# Design review: a minibinder against ribonuclease VapC

The target is the bacterial ribonuclease VapC.

Target sequence: MILVDTSAWIDFFRGRRPLAEMVQQSLEANQVAICGPVMTEILRGFKSEKERNVVLPLLEGCRFLSQPDRLWEDAGNCGFHLRRIGKTVKTLDLLIACYAMAHSATILTSDGDFALMKKAGLDIGILP

Starting binder: MSEEEKEEEKEQIVKEILVQIYAILLKAFRENGFDPNSEEMLDILMYLLNQAAKALRKILAKQ

Predicted complex (target, then binder):
């Protein structure tokens, strides 16, 4: 199961290689998951109502990952510990990483924040 | 399984197939020089996906 983050969705919609192709292949294989933070960012980014009406129902056809029980505490604590070792990552990326860990999903992304989290000891898989 | 759960299962099947159709159409449009995010191509995508959804729902209702 592949949790596609916002950077990878944007590359897919814009046809930007190599992530667009990886997202394409994952969609064709029915392996794509989405979480609430990613959905929020995509919805805010639509350029027109027509685009939204085409794309939103399709995102609803992906596997929607349920909110982990301790999402807020776990993401906050993760951010605190990273800061104490000199690493700062975006709050939304902390949330996405928590969804990935709770659901054993691999994150498809071009955002370096996830690599920092993994190097710091978070048990997350990253593609590419 | 409740009747509500059975209907949700059928609708999920439709949505999963539509996601795959969308991905194939998007790739085909790009490979042939179309911008799938233009007004005209969004109209075509919406039309084709709606027609596929209607056909799939009709087929699943007979099962």
């Amino acid at each position: 199961m592949i949790l596609v983050d916002t950077s990878a969705w944007i590359d897919f919609f814009r046809g930007r290689r190599p992530l667009a192709e990886m997202v394409q292949q994952s969609l064709e294989a029915n392996q794509v998951a989405i979480c609430g933070p990613v959905m929020t960012e995509i919805l805010r980014g639509f350029k027109s109502e027509k685009e939204r009406n085409v794309v939103l129902p399709l995102l609803e056809g992906c596997r929607f990952l349920s909110q982990p029980d301790r999402l807020w505490e776990d993401a906050g604590n993760c951010g605190f510990h990273l800061r104490r070792i000199g690493k700062t990552v975006k709050t939304l990326d902390l949330l996405i990483a928590c969804y990935a860990m709770a659901h054993s999903a691999t994150i498809l992304t071009s955002d370096g924040d996830f690599a920092l989290m993994k190097k710091a000891g978070l048990d997350i898989g990253i593609l590419p | 399984m409740s009747e509500e759960e059975k209907e949700e299962e059928k609708e999920q099947i439709v949505k999963e197939i539509l996601v795959q159709i969308y991905a194939i159409l998007l790739k085909a449009f790009r490979e042939n020089g179309f911008d799938p995010n233009s007004e005209e191509m969004l109209d075509i995508l919406m039309y084709l996906l709606n027609q596929a959804a209607k056909a799939l729902r009709k087929i699943l209702a007979k099962q």

All structures and outcomes here come from computational prediction, and none has been measured.

## Target Lys50 and the Phe12 to Gly15 stretch

The first variant makes the swap D43E in the binder's second helix, where Asp43 forms a salt bridge with target Lys50. Predicted affinity is essentially unchanged, and the starting design remains the current lead. Glutamate keeps the bridge, probably because the flexible lysine can reach either acid.

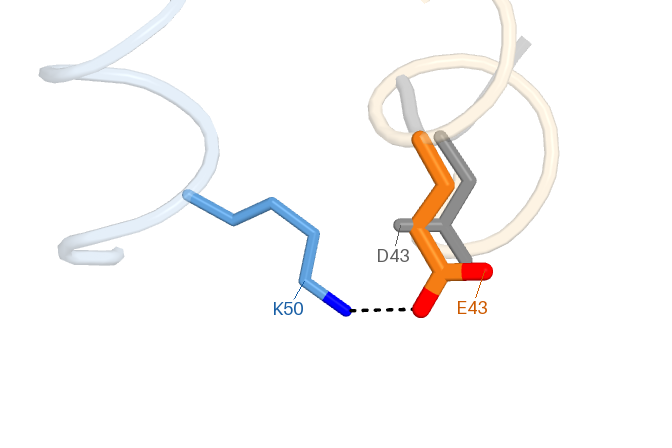
D43E beside target Lys50, with the old side chain in gray, the new one in orange and the target residue in blue. Only one of the repeated predictions is pictured each time, with dashes for its possible hydrogen bonds; the text counts only contacts that most of the models share.

Q20E/R30G changes the first helix. Binder Gln20 rests against target Glu28, while binder Arg30 hydrogen-bonds to the backbone of target Phe12 and Phe13 and lies against Gly15. The result is a large predicted loss, with no reliable binding pose. Glycine has no side chain to make those bonds, and glutamate may repel target Glu28, so either swap could be responsible.

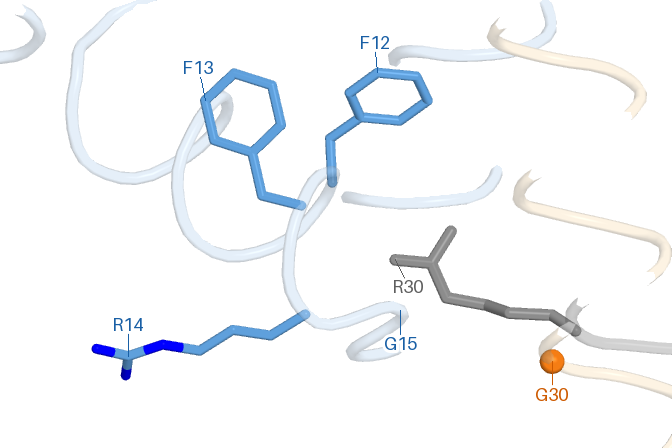
R30G with target Phe12, Phe13, Arg14 and Gly15.

In K15R/L42A, binder Lys15 only grazes target Glu60 and Gly61, whereas binder Leu42 sits against target Lys50, Glu51 and Val54. This variant is a poorer predicted binder, and its placement is uncertain. Losing leucine's nonpolar bulk seems a likelier cause than exchanging two positive residues, though the effects are not separated.

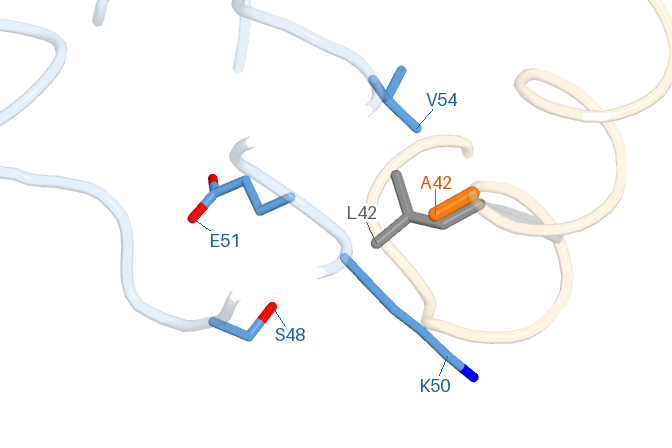
L42A with target Ser48, Lys50, Glu51 and Val54.

## Around target Phe12 and Leu58

Y22K replaces a first-helix tyrosine that touches target Phe12 and Leu58. Predicted affinity is far lower, and no dependable pose emerges. The likely difficulty is placing a flexible, charged side chain where a ring covers hydrophobic surface.

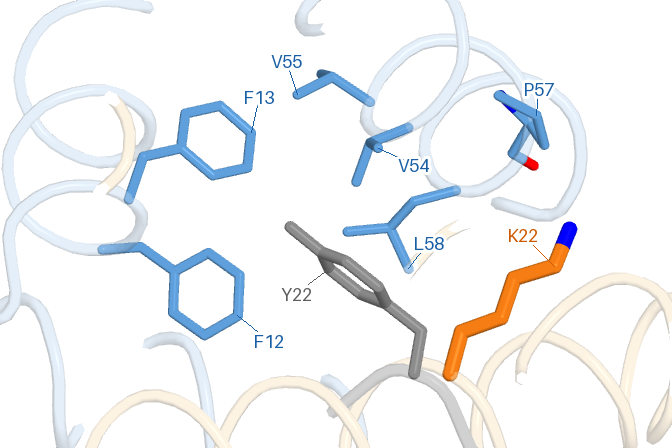
Y22K among target Phe12, Phe13, Val54 and Leu58.

L49A shortens a second-helix leucine that also meets target Leu58. A predicted loss follows. The new contacts cannot be read with confidence, but alanine is probably too short to cover the same surface.

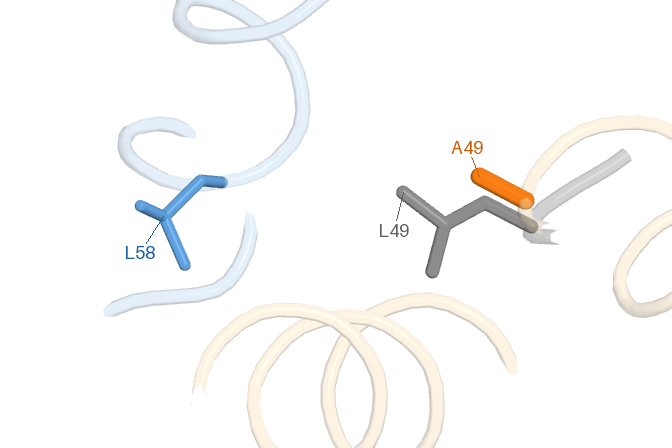
L49A opposite target Leu58.

L18I/R30E alters binder Leu18, which just brushes target Leu58, and binder Arg30, with its bonds to the target backbone. Predicted affinity is lower, and the binding arrangement is unresolved. Glutamate cannot donate hydrogen bonds to backbone carbonyls as arginine can, a plausible cause, although L18I may contribute.

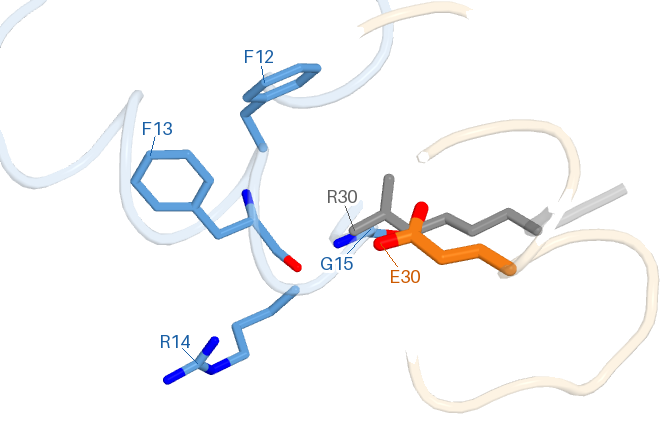
R30E beside the target stretch from Phe12 to Gly15.

L26I reshapes a first-helix side chain that lies against target Phe12. The variant is a better predicted binder and becomes the current lead. Ile26 keeps that contact, and binder Leu45 now reaches target Val54. Moving the side chain's branch point may let the helices settle more snugly on the target.

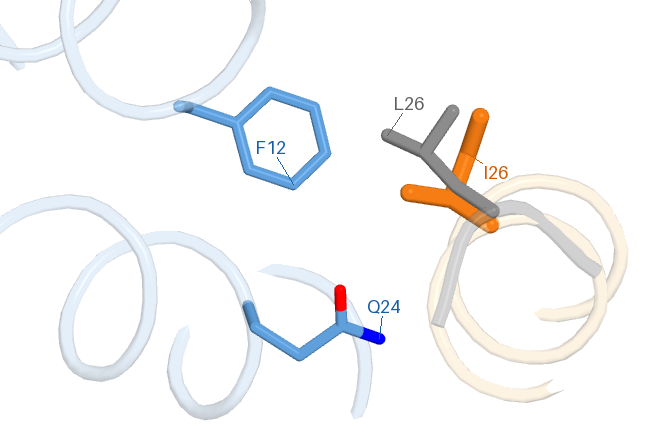
L26I with target Phe12 and Gln24.

## Target Gln24 and Glu28

I24N/K27N changes two binder residues facing target Gln24: Ile24 skims it, and Lys27 makes fuller contact. Against the new lead, this is a large predicted loss. Both asparagines only graze Gln24, with Asn24 also brushing target Glu28. Binder Gln20 loses a hydrogen bond it makes to the Glu28 backbone in the lead, and binder Ile26 parts from target Phe12, suggesting that the first helix shifts.

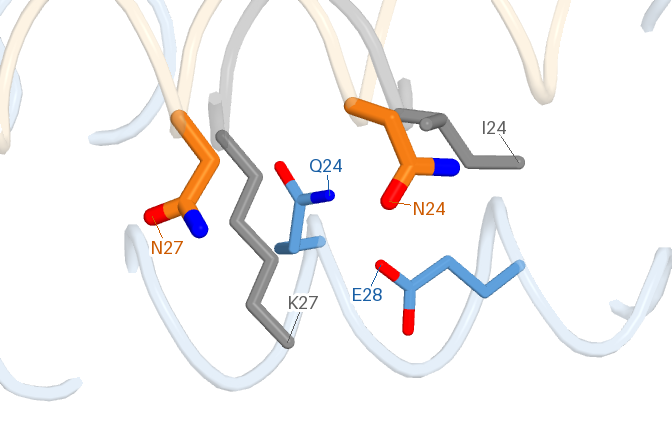
I24N/K27N facing target Gln24 and Glu28.

K27E/M46D puts acids in place of binder Lys27, next to target Gln24, and binder Met46, on target Val54. Predicted affinity is lower. Glu27 hydrogen-bonds to Gln24 but lies near the like charge of target Glu28, while Asp46 stays against Val54. Repulsion, or the cost of a charge on nonpolar surface, may outweigh the new bond.

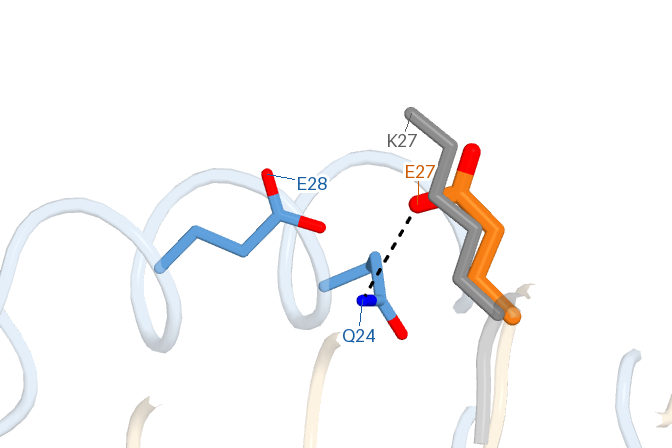
K27E with target Gln24 and Glu28.

## The target helix from Asn53 to Gly61

V19A/M46Q replaces binder Val19, which contacts target Leu27, Leu58 and Gly61, and binder Met46 at target Val54. The pair brings a predicted gain, and both swaps join the current lead. Ala19 retains Leu58 and Gly61, Gln46 lightly touches target Asn53 and Val54, and binder Lys15 moves from target Gly61 to Glu60. A smaller residue at binder position 19 might ease the fit, but the contacts do not clearly explain the gain.

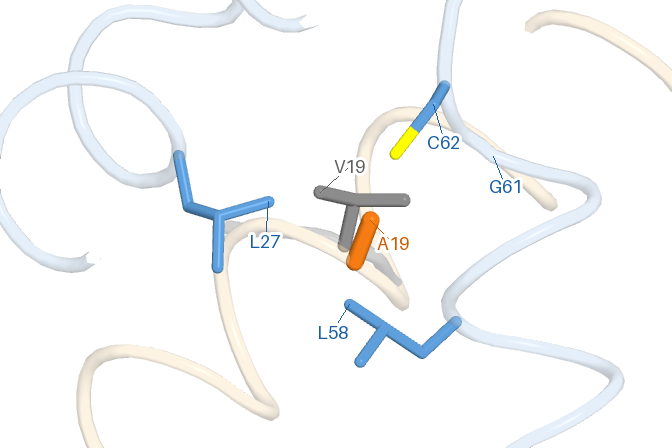
V19A with target Leu27, Leu58, Gly61 and Cys62.

Y22H/L45I involves both helices. Binder Tyr22 now touches target Phe12, Val54 and Leu58, and binder Leu45 also meets Val54. Predicted affinity is higher, so this variant takes over as the current lead. His22 keeps Val54 and Leu58 but leaves Phe12, and Ile45 stays on Val54.

Elsewhere, binder Gln20 reaches target Asn30, binder Ile24 meets target Glu28, and binder Lys27 forms a salt bridge with that glutamate. At target Lys50, binder Glu39 loses its salt bridge and binder Asp43 its close packing. The swaps together may seat the first helix better, though neither can be credited alone.

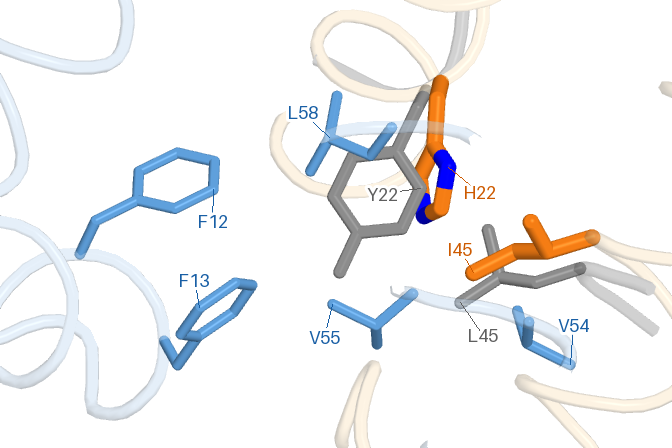
Y22H/L45I among target Phe12, Phe13, Val54 and Leu58.

## Target Gln24 to Asn30 and the surfaces beyond

A19M/K27Y enlarges binder Ala19, next to target Leu58 and Gly61, and replaces binder Lys27, which touches target Gln24 and pairs with Glu28. This makes a poorer predicted binder. Met19 adds contacts with target Leu27 and Asn30, and Tyr27 keeps Gln24 without the salt bridge. Binder Gln20 loses Asn30, while binder Glu39 regains its bridge to target Lys50. Crowding by methionine or the missing positive charge could offset the added contacts.

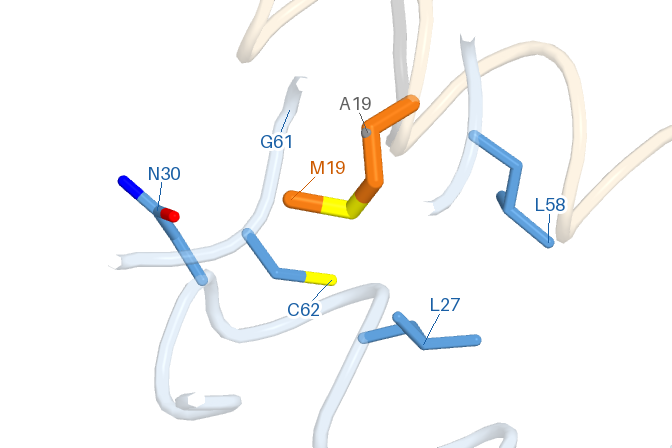
A19M with target Leu27, Asn30, Leu58 and Gly61.

K27G/Q46R removes the same lysine side chain and changes binder Gln46, which rests on target Val54 in this lead. The outcome is a predicted loss. Gly27 scarcely reaches target Gln24, Arg46 remains on Val54, and binder Glu39 again pairs with target Lys50. The lost bridge to target Glu28 and glycine's weak helix propensity are plausible causes, though arginine may share the blame.

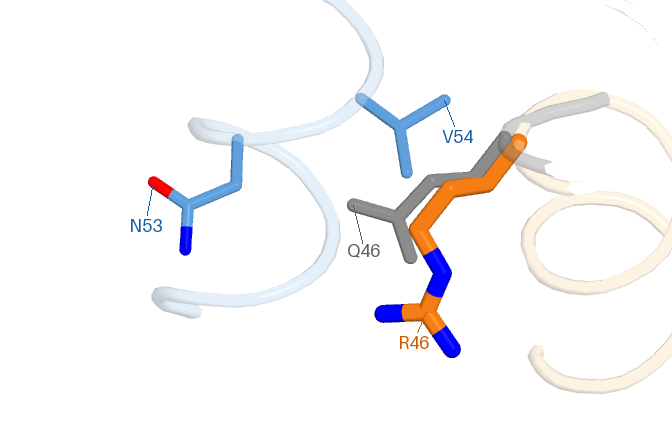
Q46R beside target Asn53 and Val54.

Q20L replaces the binder glutamine that hydrogen-bonds to the backbone of target Glu28 and touches Asn30. Predicted affinity comes out lower. Leu20 lies against Glu28, and binder Ile24 loses its contact there. Leucine's inability to make the hydrogen bond is the likely reason.

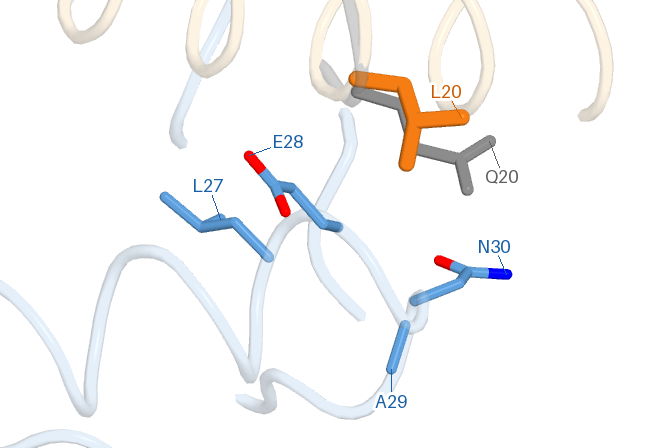
Q20L with target Leu27, Glu28, Ala29 and Asn30.

K15E/K27Q exchanges two binder lysines: Lys15, at the fringe of target Glu60 and Gly61, and Lys27, at target Gln24 and Glu28. The variant is a much poorer predicted binder, without a trustworthy pose. Both swaps remove positive charge near target acids, and Glu15 may also repel Glu60.

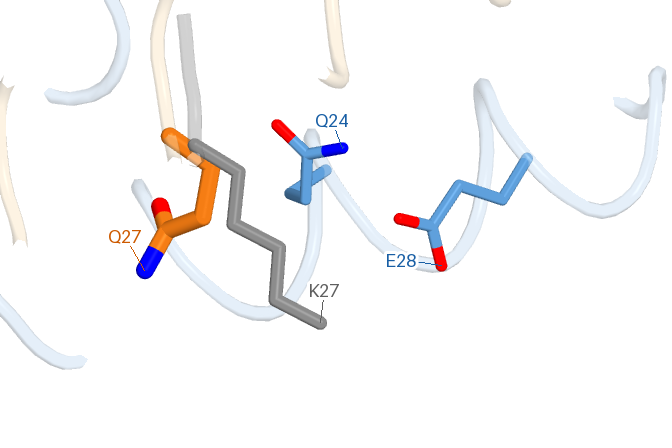
K27Q facing target Gln24 and Glu28.

Q20D puts a shorter, acidic residue where binder Gln20 meets the target's Glu28 backbone and Asn30. The predicted loss is large. Asp20 only skims target Leu27 and Glu28, and Glu28 loses both its contact with binder Ile24 and its bridge to binder Lys27. Aspartate cannot donate the hydrogen bond and brings negative charge near Glu28, which may explain why it costs more than leucine.

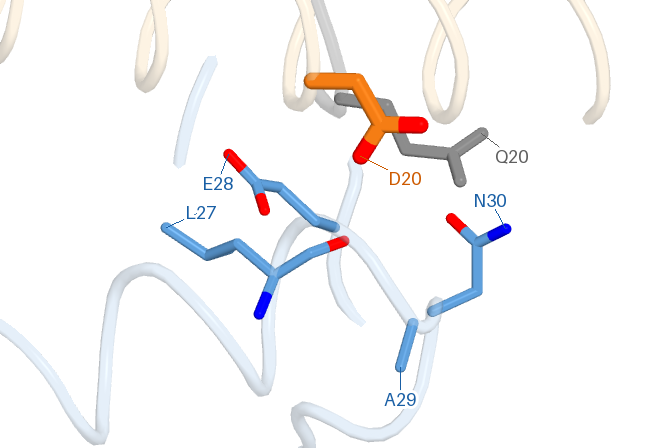
Q20D beside the target stretch from Leu27 to Asn30.

## The flanks and center of the interface

R30Y/L42D changes binder Arg30, bonded to the backbone of target Phe13 and lying against Gly15, and binder Leu42, on target Lys50, Glu51 and Val54. Predicted affinity is far lower, and the binder cannot be placed reliably. Tyrosine probably fails to reproduce arginine's bonding geometry, while aspartate would trade nonpolar contact for a charge near target Glu51.

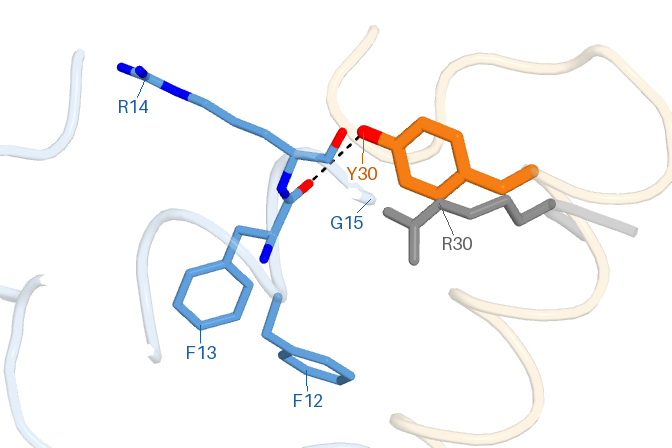
R30Y with target Phe12, Phe13, Arg14 and Gly15.

A19N/A23H enlarges two binder alanines. Ala19 faces target Leu58 and Gly61, and Ala23 touches target Leu27 while hydrogen-bonding through its backbone to target Gln24. A large predicted loss results, leaving the pose uncertain. These closely fitted positions may lack room for larger polar side chains.

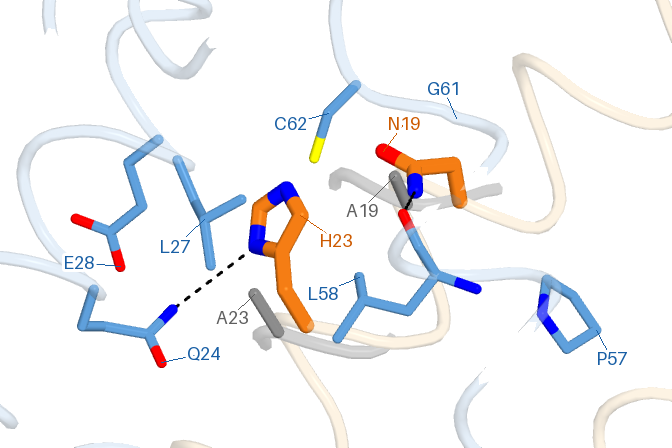
A19N/A23H among target Gln24, Leu27, Glu28, Leu58 and Gly61.

## The whole interface

The best design carries V19A/Y22H/L26I/L45I/M46Q. Its predicted affinity is far higher than that of the starting binder, and its interface is modelled with confidence.

Final binder: MSEEEKEEEKEQIVKEILAQIHAILIKAFRENGFDPNSEEMLDIIQYLLNQAAKALRKILAKQ

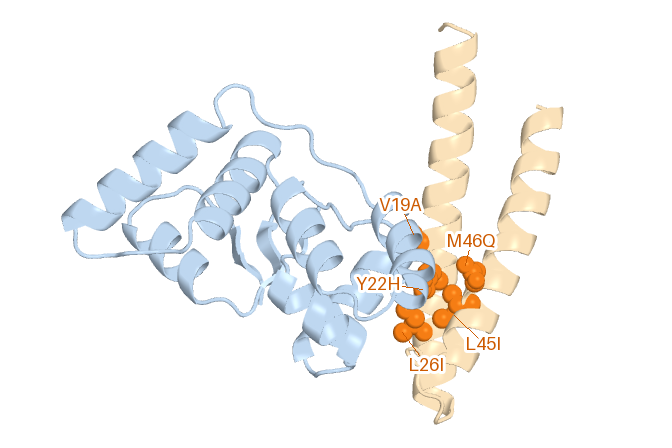
The final complex, with the target in pale blue, the binder in pale orange and the side chains that differ from the start as orange spheres.

The predictions favor compact, uncharged side chains over the target's hydrophobic surface. On the binder's first helix, Ala19 and Ala23 sit close to target Leu58, Gly61 and Leu27, the ring of binder His22 covers target Val54 and Leu58, and binder Ile26 meets target Phe12. On the second, Leu42, Ile45 and Gln46 gather around target Val54, and leucine is preferred to alanine at position 49.

Around that surface, they favor hydrogen-bond donors and complementary charges. Binder Gln20 and Arg30 bond to the target backbone at Glu28 and Phe13, respectively. Binder Lys27 pairs with target Glu28, and either acid at binder position 43 pairs with target Lys50. Single swaps support the preferences at binder positions 20, 26, 43 and 49, and the case against lysine at 22; the rest is inferred from paired swaps.

In the binder, the predictions argue against bulk at 19 and 23, lysine at 22, charge at 42 or 46, and shortening Leu42 or Leu49. They also disfavor giving up Gln20, Lys27 or Arg30, and placing acids near target Glu28 or Glu60.